The binder covers a patch of the bacterial addiction module toxin RelE made up of one face of a helix, a short stretch of strand and the loops nearby. Aromatic and aliphatic side chains lie here among polar and charged ones. The binder is a helical miniprotein of 66 residues.

Target sequence: MISYERLSTFDKEFKKLFKKYRSLNEDLTVFKDALELFPCGQSNNSQIVNDSGNVKIIKSRLFCRYLRGSTLRIVYAYHQNENLICFLEIYFKGQKENEDRSRIKAYLSELTK

Starting binder sequence: QKFSEEFQRKFGLIALSILLFVLRKFKKDYRKVSAEEVYKLVSKDYSEEMASLIGNNYDEFKEGLQ

Predicted complex (target, then binder):
Amino acid sequence: MISYERLSTFDKEFKKLFKKYRSLNEDLTVFKDALELFPCGQSNNSQIVNDSGNVKIIKSRLFCRYLRGSTLRIVYAYHQNENLICFLEIYFKGQKENEDRSRIKAYLSELTK
Amino acid sequence: QKFSEEFQRKFGLIALSILLFVLRKFKKDYRKVSAEEVYKLVSKDYSEEMASLIGNNYDEFKEGLQ
């Protein structure tokens, strides 16, 4: 069973979206169930955006029942040896083109201290 | 009960999320439903393309869980 953590920045983003899309708590629960089966993101719905051996940073489309067309993106770090996922970012594809690469870099930098 | 990389590429997290949601919504045990029934259940709320993807891969999905 995967252990889950999240950045405070992810929490703020998620709470903002939840105010508008009230299904997101349940949608995230379903996503975690899917991650228990497919934790590494090599599919047509996800992309490895950084691979540091033990830790992979994955961007995935996120199913949301209120949003047709899968416009939400969720970014997570998968720690393979620890069987741990940390949620880093959630955003609309239409509001930004790509994930926050500075956040990813800072996260990875903290792991090497 | 692992899934091949090829299966994960074609099935993906979105299709898996929809399948798991549909099974929860209709209170179905994945062991007791056929691929045809899964196709019909997904078709109620999702595109024919998604229903076909899930239905056509359902038996392989069940095999991977055993």

All structures and effects described here are a model's predictions, plausible but untested by experiment. Each variant is built on the working design, the best so far, and compared with it.

The first variant changes leucine 13 to aspartate and leucine 20 to tryptophan, both in the binder's second helix. Leu13 contacts the target's Phe31, Ala34 and Phe38, with a backbone hydrogen bond to Asn45, while Leu20 meets the target's Asp33 and Ala34. Predicted binding is far weaker, and no reliable arrangement of the complex emerges. A buried charge or an oversized ring could each be responsible.

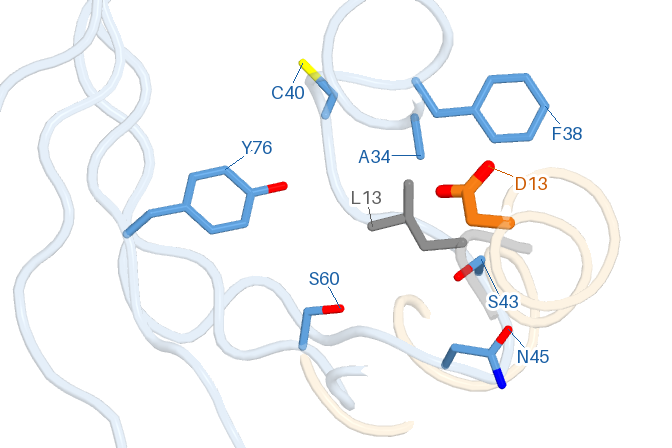
Leucine 13 to aspartate, overlaid on the earlier pose, with the old side chain gray, the new one orange and the target's Ala34, Phe38 and Asn45 blue. In every panel, a dashed line is a polar contact in that particular model; the text counts only contacts that most of the models share.

The binder's Ile14 rests against the target's Asn45, Arg61 and Phe63, and its backbone also hydrogen-bonds to Asn45. On changing isoleucine 14 to lysine, predicted affinity falls steeply. The binder's placement becomes uncertain, perhaps because a charged side chain suits neither the aromatic ring nor the neighboring arginine.

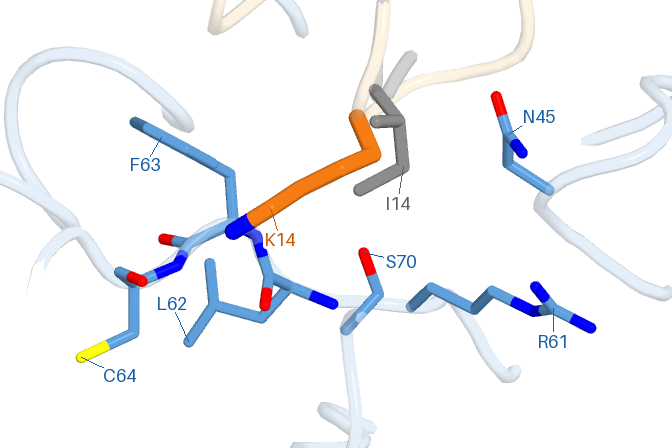
Isoleucine 14 to lysine, overlaid on the earlier pose beside the target's Asn45, Arg61 and Phe63.

Glutamine 8 to serine is paired with arginine 24 to glutamine. Gln8, in the binder's first helix, lies against the target's Phe38, and Arg24, in the second, forms a salt bridge with the target's Asp33. The pair is predicted to be very damaging, leaving no trustworthy pose. Serine has less reach and glutamine lacks the charge, so either may matter.

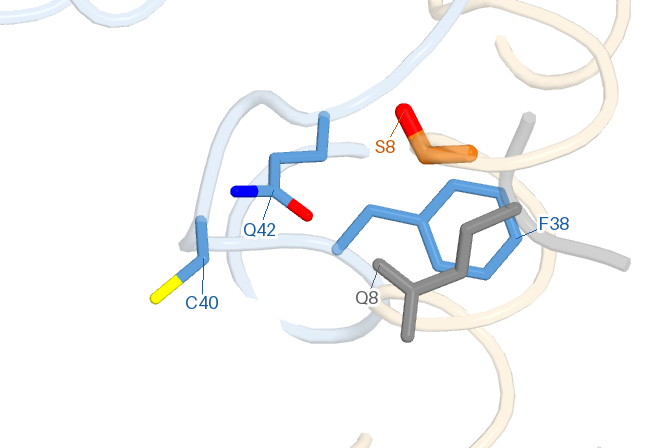
Glutamine 8 to serine, overlaid on the earlier pose near the target's Phe38 and Gln42.

A single edit, glutamine 8 to tryptophan, offers the target's Phe38 an aromatic partner in place of an amide. The predicted effect is strongly negative. The model cannot settle the complex, and the large ring may simply not fit.

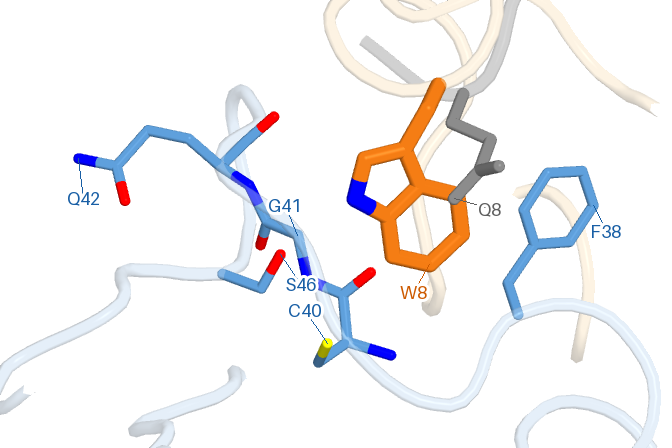
Glutamine 8 to tryptophan, with the target's Phe38, Cys40 and Gln42.

Serine 17 to histidine comes with arginine 24 to tyrosine. The binder's Ser17 only grazes the target's Val30, Phe31, Ala34 and Phe63, whereas Arg24 supplies the salt bridge to Asp33. Predicted affinity is much lower, with no dependable pose. Crowding at position 17 and loss of the charge pair are both possible causes.

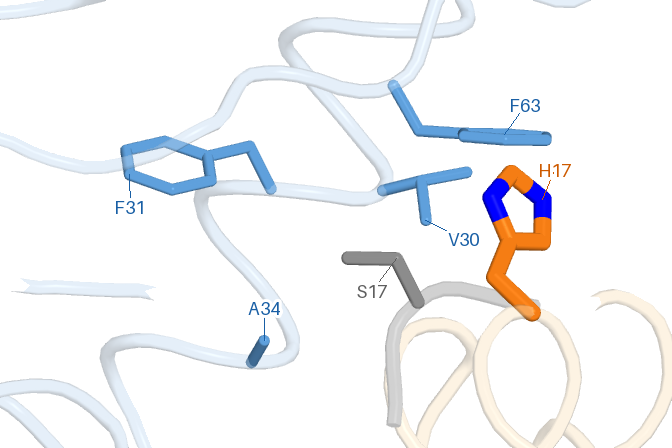
Serine 17 to histidine among the target's Val30, Phe31, Ala34 and Phe63.

Another variant combines glycine 12 to asparagine with phenylalanine 21 to leucine. Gly12, in the loop before the binder's second helix, brushes the target's Phe38, Ser43, Asn44 and Asn45, and the binder's Phe21 leans on the target's Arg65. Predicted binding is weaker and the pose is uncertain. This variant alone cannot apportion the loss, and the working design is still the starting sequence.

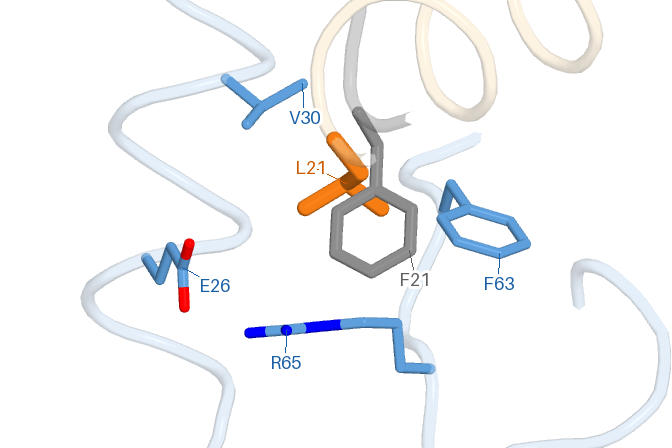
Phenylalanine 21 to leucine, with the target's Glu26, Val30, Phe63 and Arg65.

Phenylalanine 21 to leucine is then made alone, replacing the ring beside the target's Arg65. The edit is predicted to be advantageous and is carried forward. Leu21 keeps that contact and adds the target's Val30 and Phe63, while the binder's Ile14 gains the target's Ser70. The branched side chain seems to fit this nonpolar spot well. By inference, Asn12 caused the preceding loss, perhaps because the loop needs glycine's flexibility or small size.

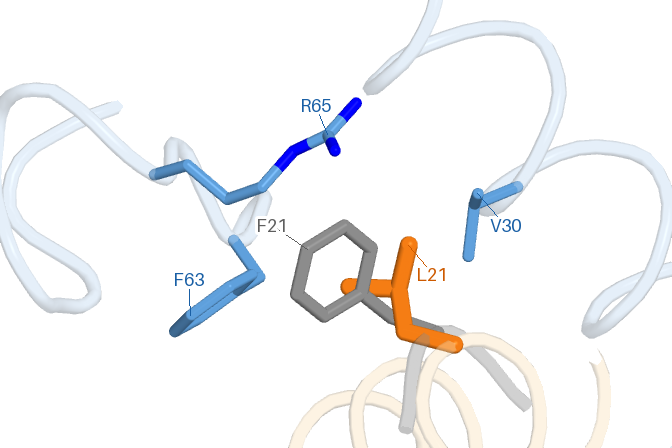
Phenylalanine 21 to leucine beside the target's Val30, Phe63 and Arg65.

Leucine 13 to isoleucine shifts the branch point of the side chain that meets the target's Phe31, Ala34 and Phe38. Predicted affinity rises, and this becomes the working design. Ile13 keeps Phe31, Ala34 and the backbone hydrogen bond, and trades Phe38 for closer contact with the target's Asn45. The binder's Ile14 loses Ser70. A better match of shape is possible, but the contacts do not clearly explain the gain.

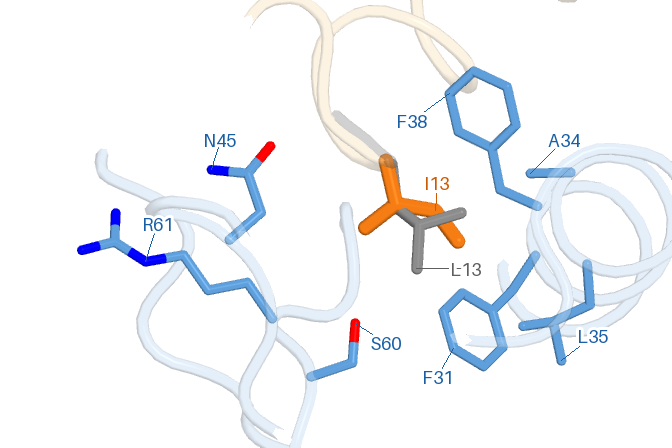
Leucine 13 to isoleucine, with the target's Phe31, Ala34, Phe38 and Asn45.

Leu16, in the binder's second helix, sits against the target's Ala34, Leu37 and Phe38. With leucine 16 to methionine, the predicted effect is sharply negative, and no credible pose remains. Both residues are hydrophobic, which suggests that leucine's compact, branched shape matters.

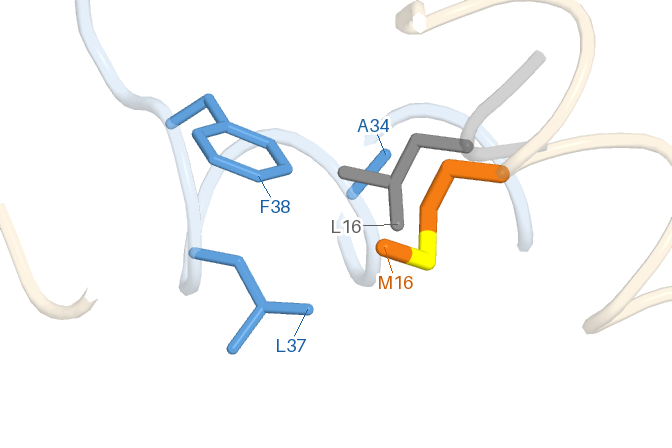
Leucine 16 to methionine against the target's Ala34, Leu37 and Phe38.

Glutamine 8 to methionine puts a nonpolar chain of similar length beside the target's Phe38. Predicted binding is much weaker, and the complex is poorly defined. Size alone therefore seems not to explain the preference for glutamine.

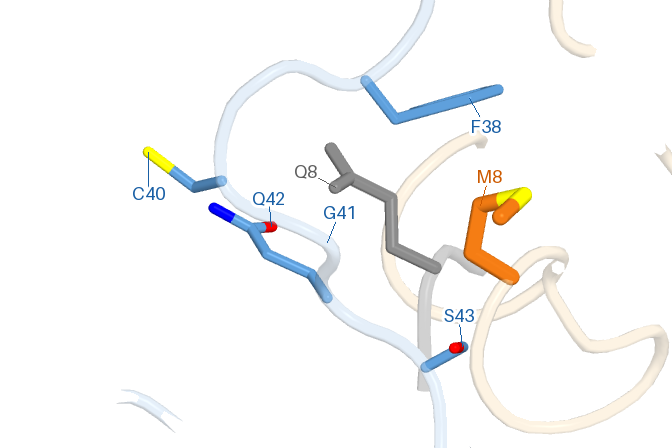
Glutamine 8 to methionine near the target's Phe38, Gln42 and Ser43.

Isoleucine 13 to glycine removes the side chain touching the target's Phe31, Ala34 and Asn45. This is predicted to be severely damaging. The binder has no reliable placement, probably because glycine leaves a hollow and loosens the backbone that hydrogen-bonds to Asn45.

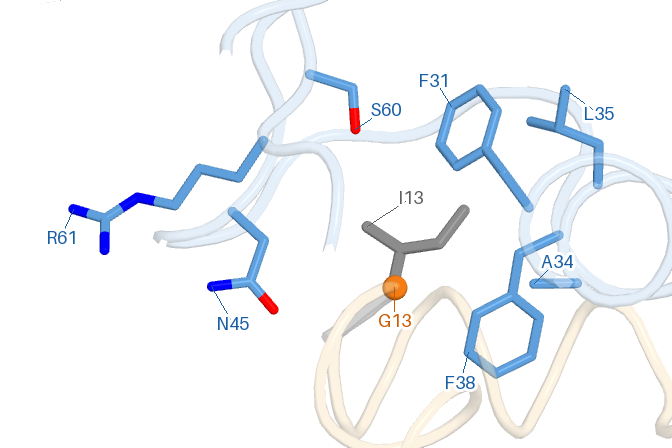
Isoleucine 13 to glycine, overlaid on the earlier pose with the target's Phe31, Ala34 and Asn45.

Glutamine 8 to threonine gives the target's Phe38 a shorter polar neighbor. Predicted affinity drops a long way, again without a settled pose. Since large, nonpolar and short replacements all fare poorly, glutamine's combination of reach and amide may be needed, although its contact with Phe38 does not show why.

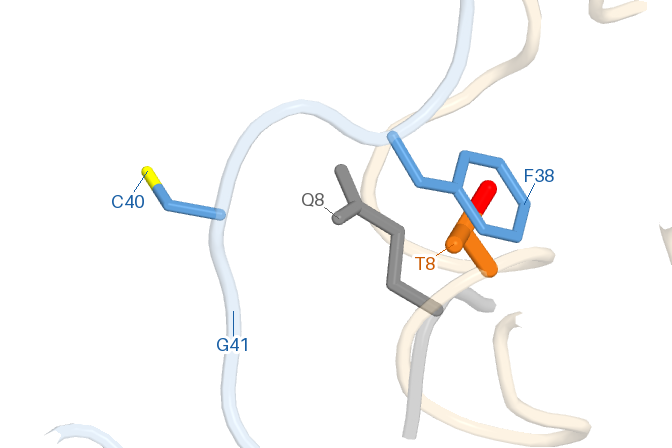
Glutamine 8 to threonine, overlaid on the earlier pose near the target's Phe38 and Cys40.

Isoleucine 14 to histidine introduces a ring where the binder meets the target's Asn45, Arg61 and Phe63. Predicted affinity is far lower, and the docking is unreliable. Together with the lysine variant, this suggests that the site prefers a nonpolar side chain.

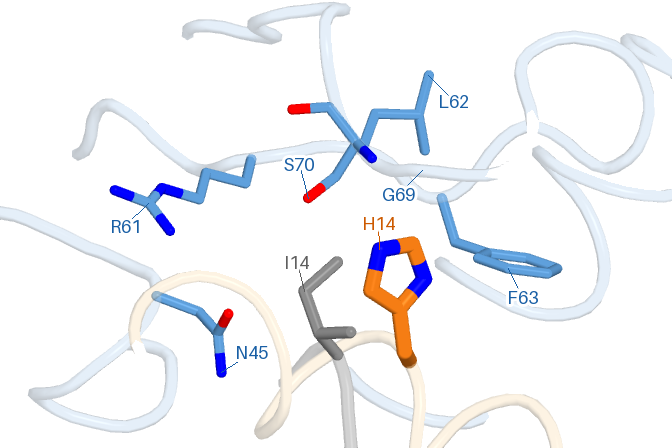
Isoleucine 14 to histidine, with the target's Asn45, Arg61, Phe63 and Ser70.

Leucine 20 to isoleucine is combined with leucine 21 to phenylalanine. In the working design, Leu20 touches the target's Asp33 and Ala34, and Leu21 the target's Val30 and Phe63. Predicted binding is stronger, and both edits are kept. Ile20 adds Val30 to its position's contacts, Phe21 lies against Phe63 and Arg65, and the binder's Ser17 now meets Phe63. Isoleucine may cover Val30 while the ring serves the other two, but neither edit can be credited alone.

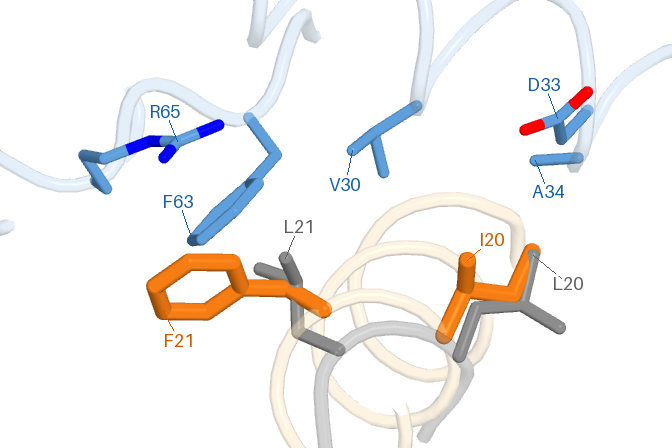
Leucine 20 to isoleucine and leucine 21 to phenylalanine, with the target's Val30, Asp33, Ala34, Phe63 and Arg65.

Leucine 16 to valine accompanies isoleucine 20 to leucine. The binder's Leu16 contacts the target's Ala34, Leu37 and Phe38, and Ile20 the target's Val30, Asp33 and Ala34. Predicted affinity falls markedly. Val16 no longer reaches Leu37, and Leu20 gives up Val30. The binder's Phe11 and Phe21 also lose the target's Phe38 and Phe63 respectively, though Ile13 gains contact with Asn45. Looser packing is the likely cause, and either edit could contribute.

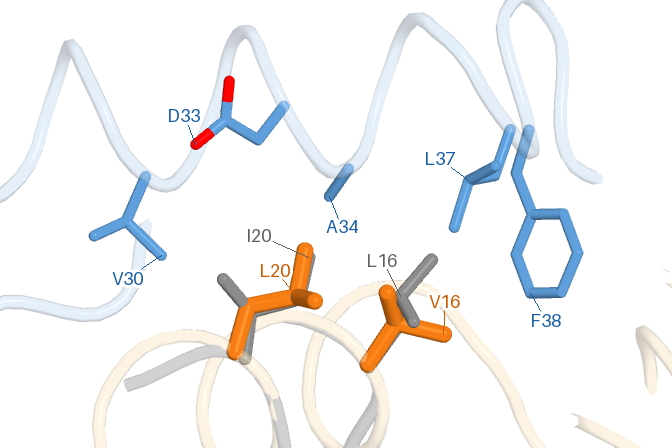
Leucine 16 to valine and isoleucine 20 to leucine, along the target's Val30, Ala34, Leu37 and Phe38.

Phenylalanine 7 to methionine replaces a ring in the binder's first helix that rests on the target's Phe38. The predicted effect is negative, and the edit is not kept. Met7 makes only glancing contact with Phe38, while the binder's Ile13 loses the target's Leu35 and gains Asn45. Ring-to-ring packing probably serves this site better.

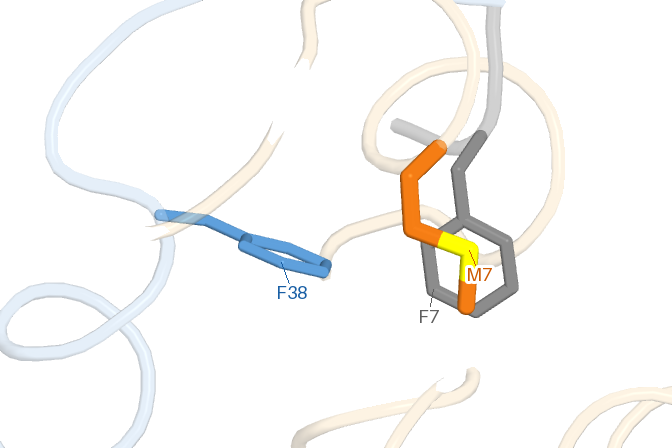
Phenylalanine 7 to methionine beside the target's Phe38.

The best design overall differs from the start by leucine 13 to isoleucine and leucine 20 to isoleucine, with position 21 back at phenylalanine. Its predicted binding is far stronger than the starting design's, and its interface is modelled with confidence.

Final binder sequence: QKFSEEFQRKFGIIALSILIFVLRKFKKDYRKVSAEEVYKLVSKDYSEEMASLIGNNYDEFKEGLQ

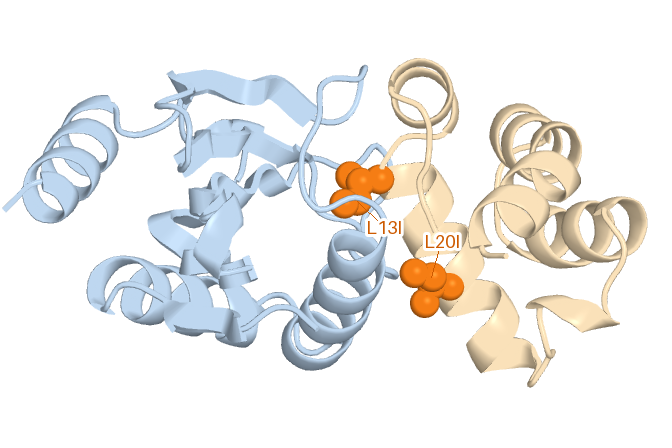
The final complex, with the target pale blue, the binder pale orange and the side chains that differ from the start as orange spheres.

The predictions favor a closely fitted, largely nonpolar face on the binder's second helix. Ile13, Leu16 and Ile20 cover the target helix from Val30 to Phe38, while Ile14, Ser17, Ile18 and Phe21 surround the target's Phe63. Leucine can also serve at position 21. The backbone at binder positions 13 and 14 hydrogen-bonds to the target's Asn45. The target's Phe38 draws in the binder's Phe3, Phe7, Gln8 and Phe11, with a ring preferred at 7 and glutamine at 8. Gly12 appears worth keeping, as does Arg24 opposite the target's Asp33, although arginine is never replaced on its own.

The predictions argue against removing the side chain at binder position 13, putting polar groups at 14, or using methionine at 7, 8 or 16. Bulky rings at 17 and 20, aspartate at 13 and valine at 16 are suspect, but appear only in paired edits. On this surface, exact shape seems to count as much as hydrophobicity.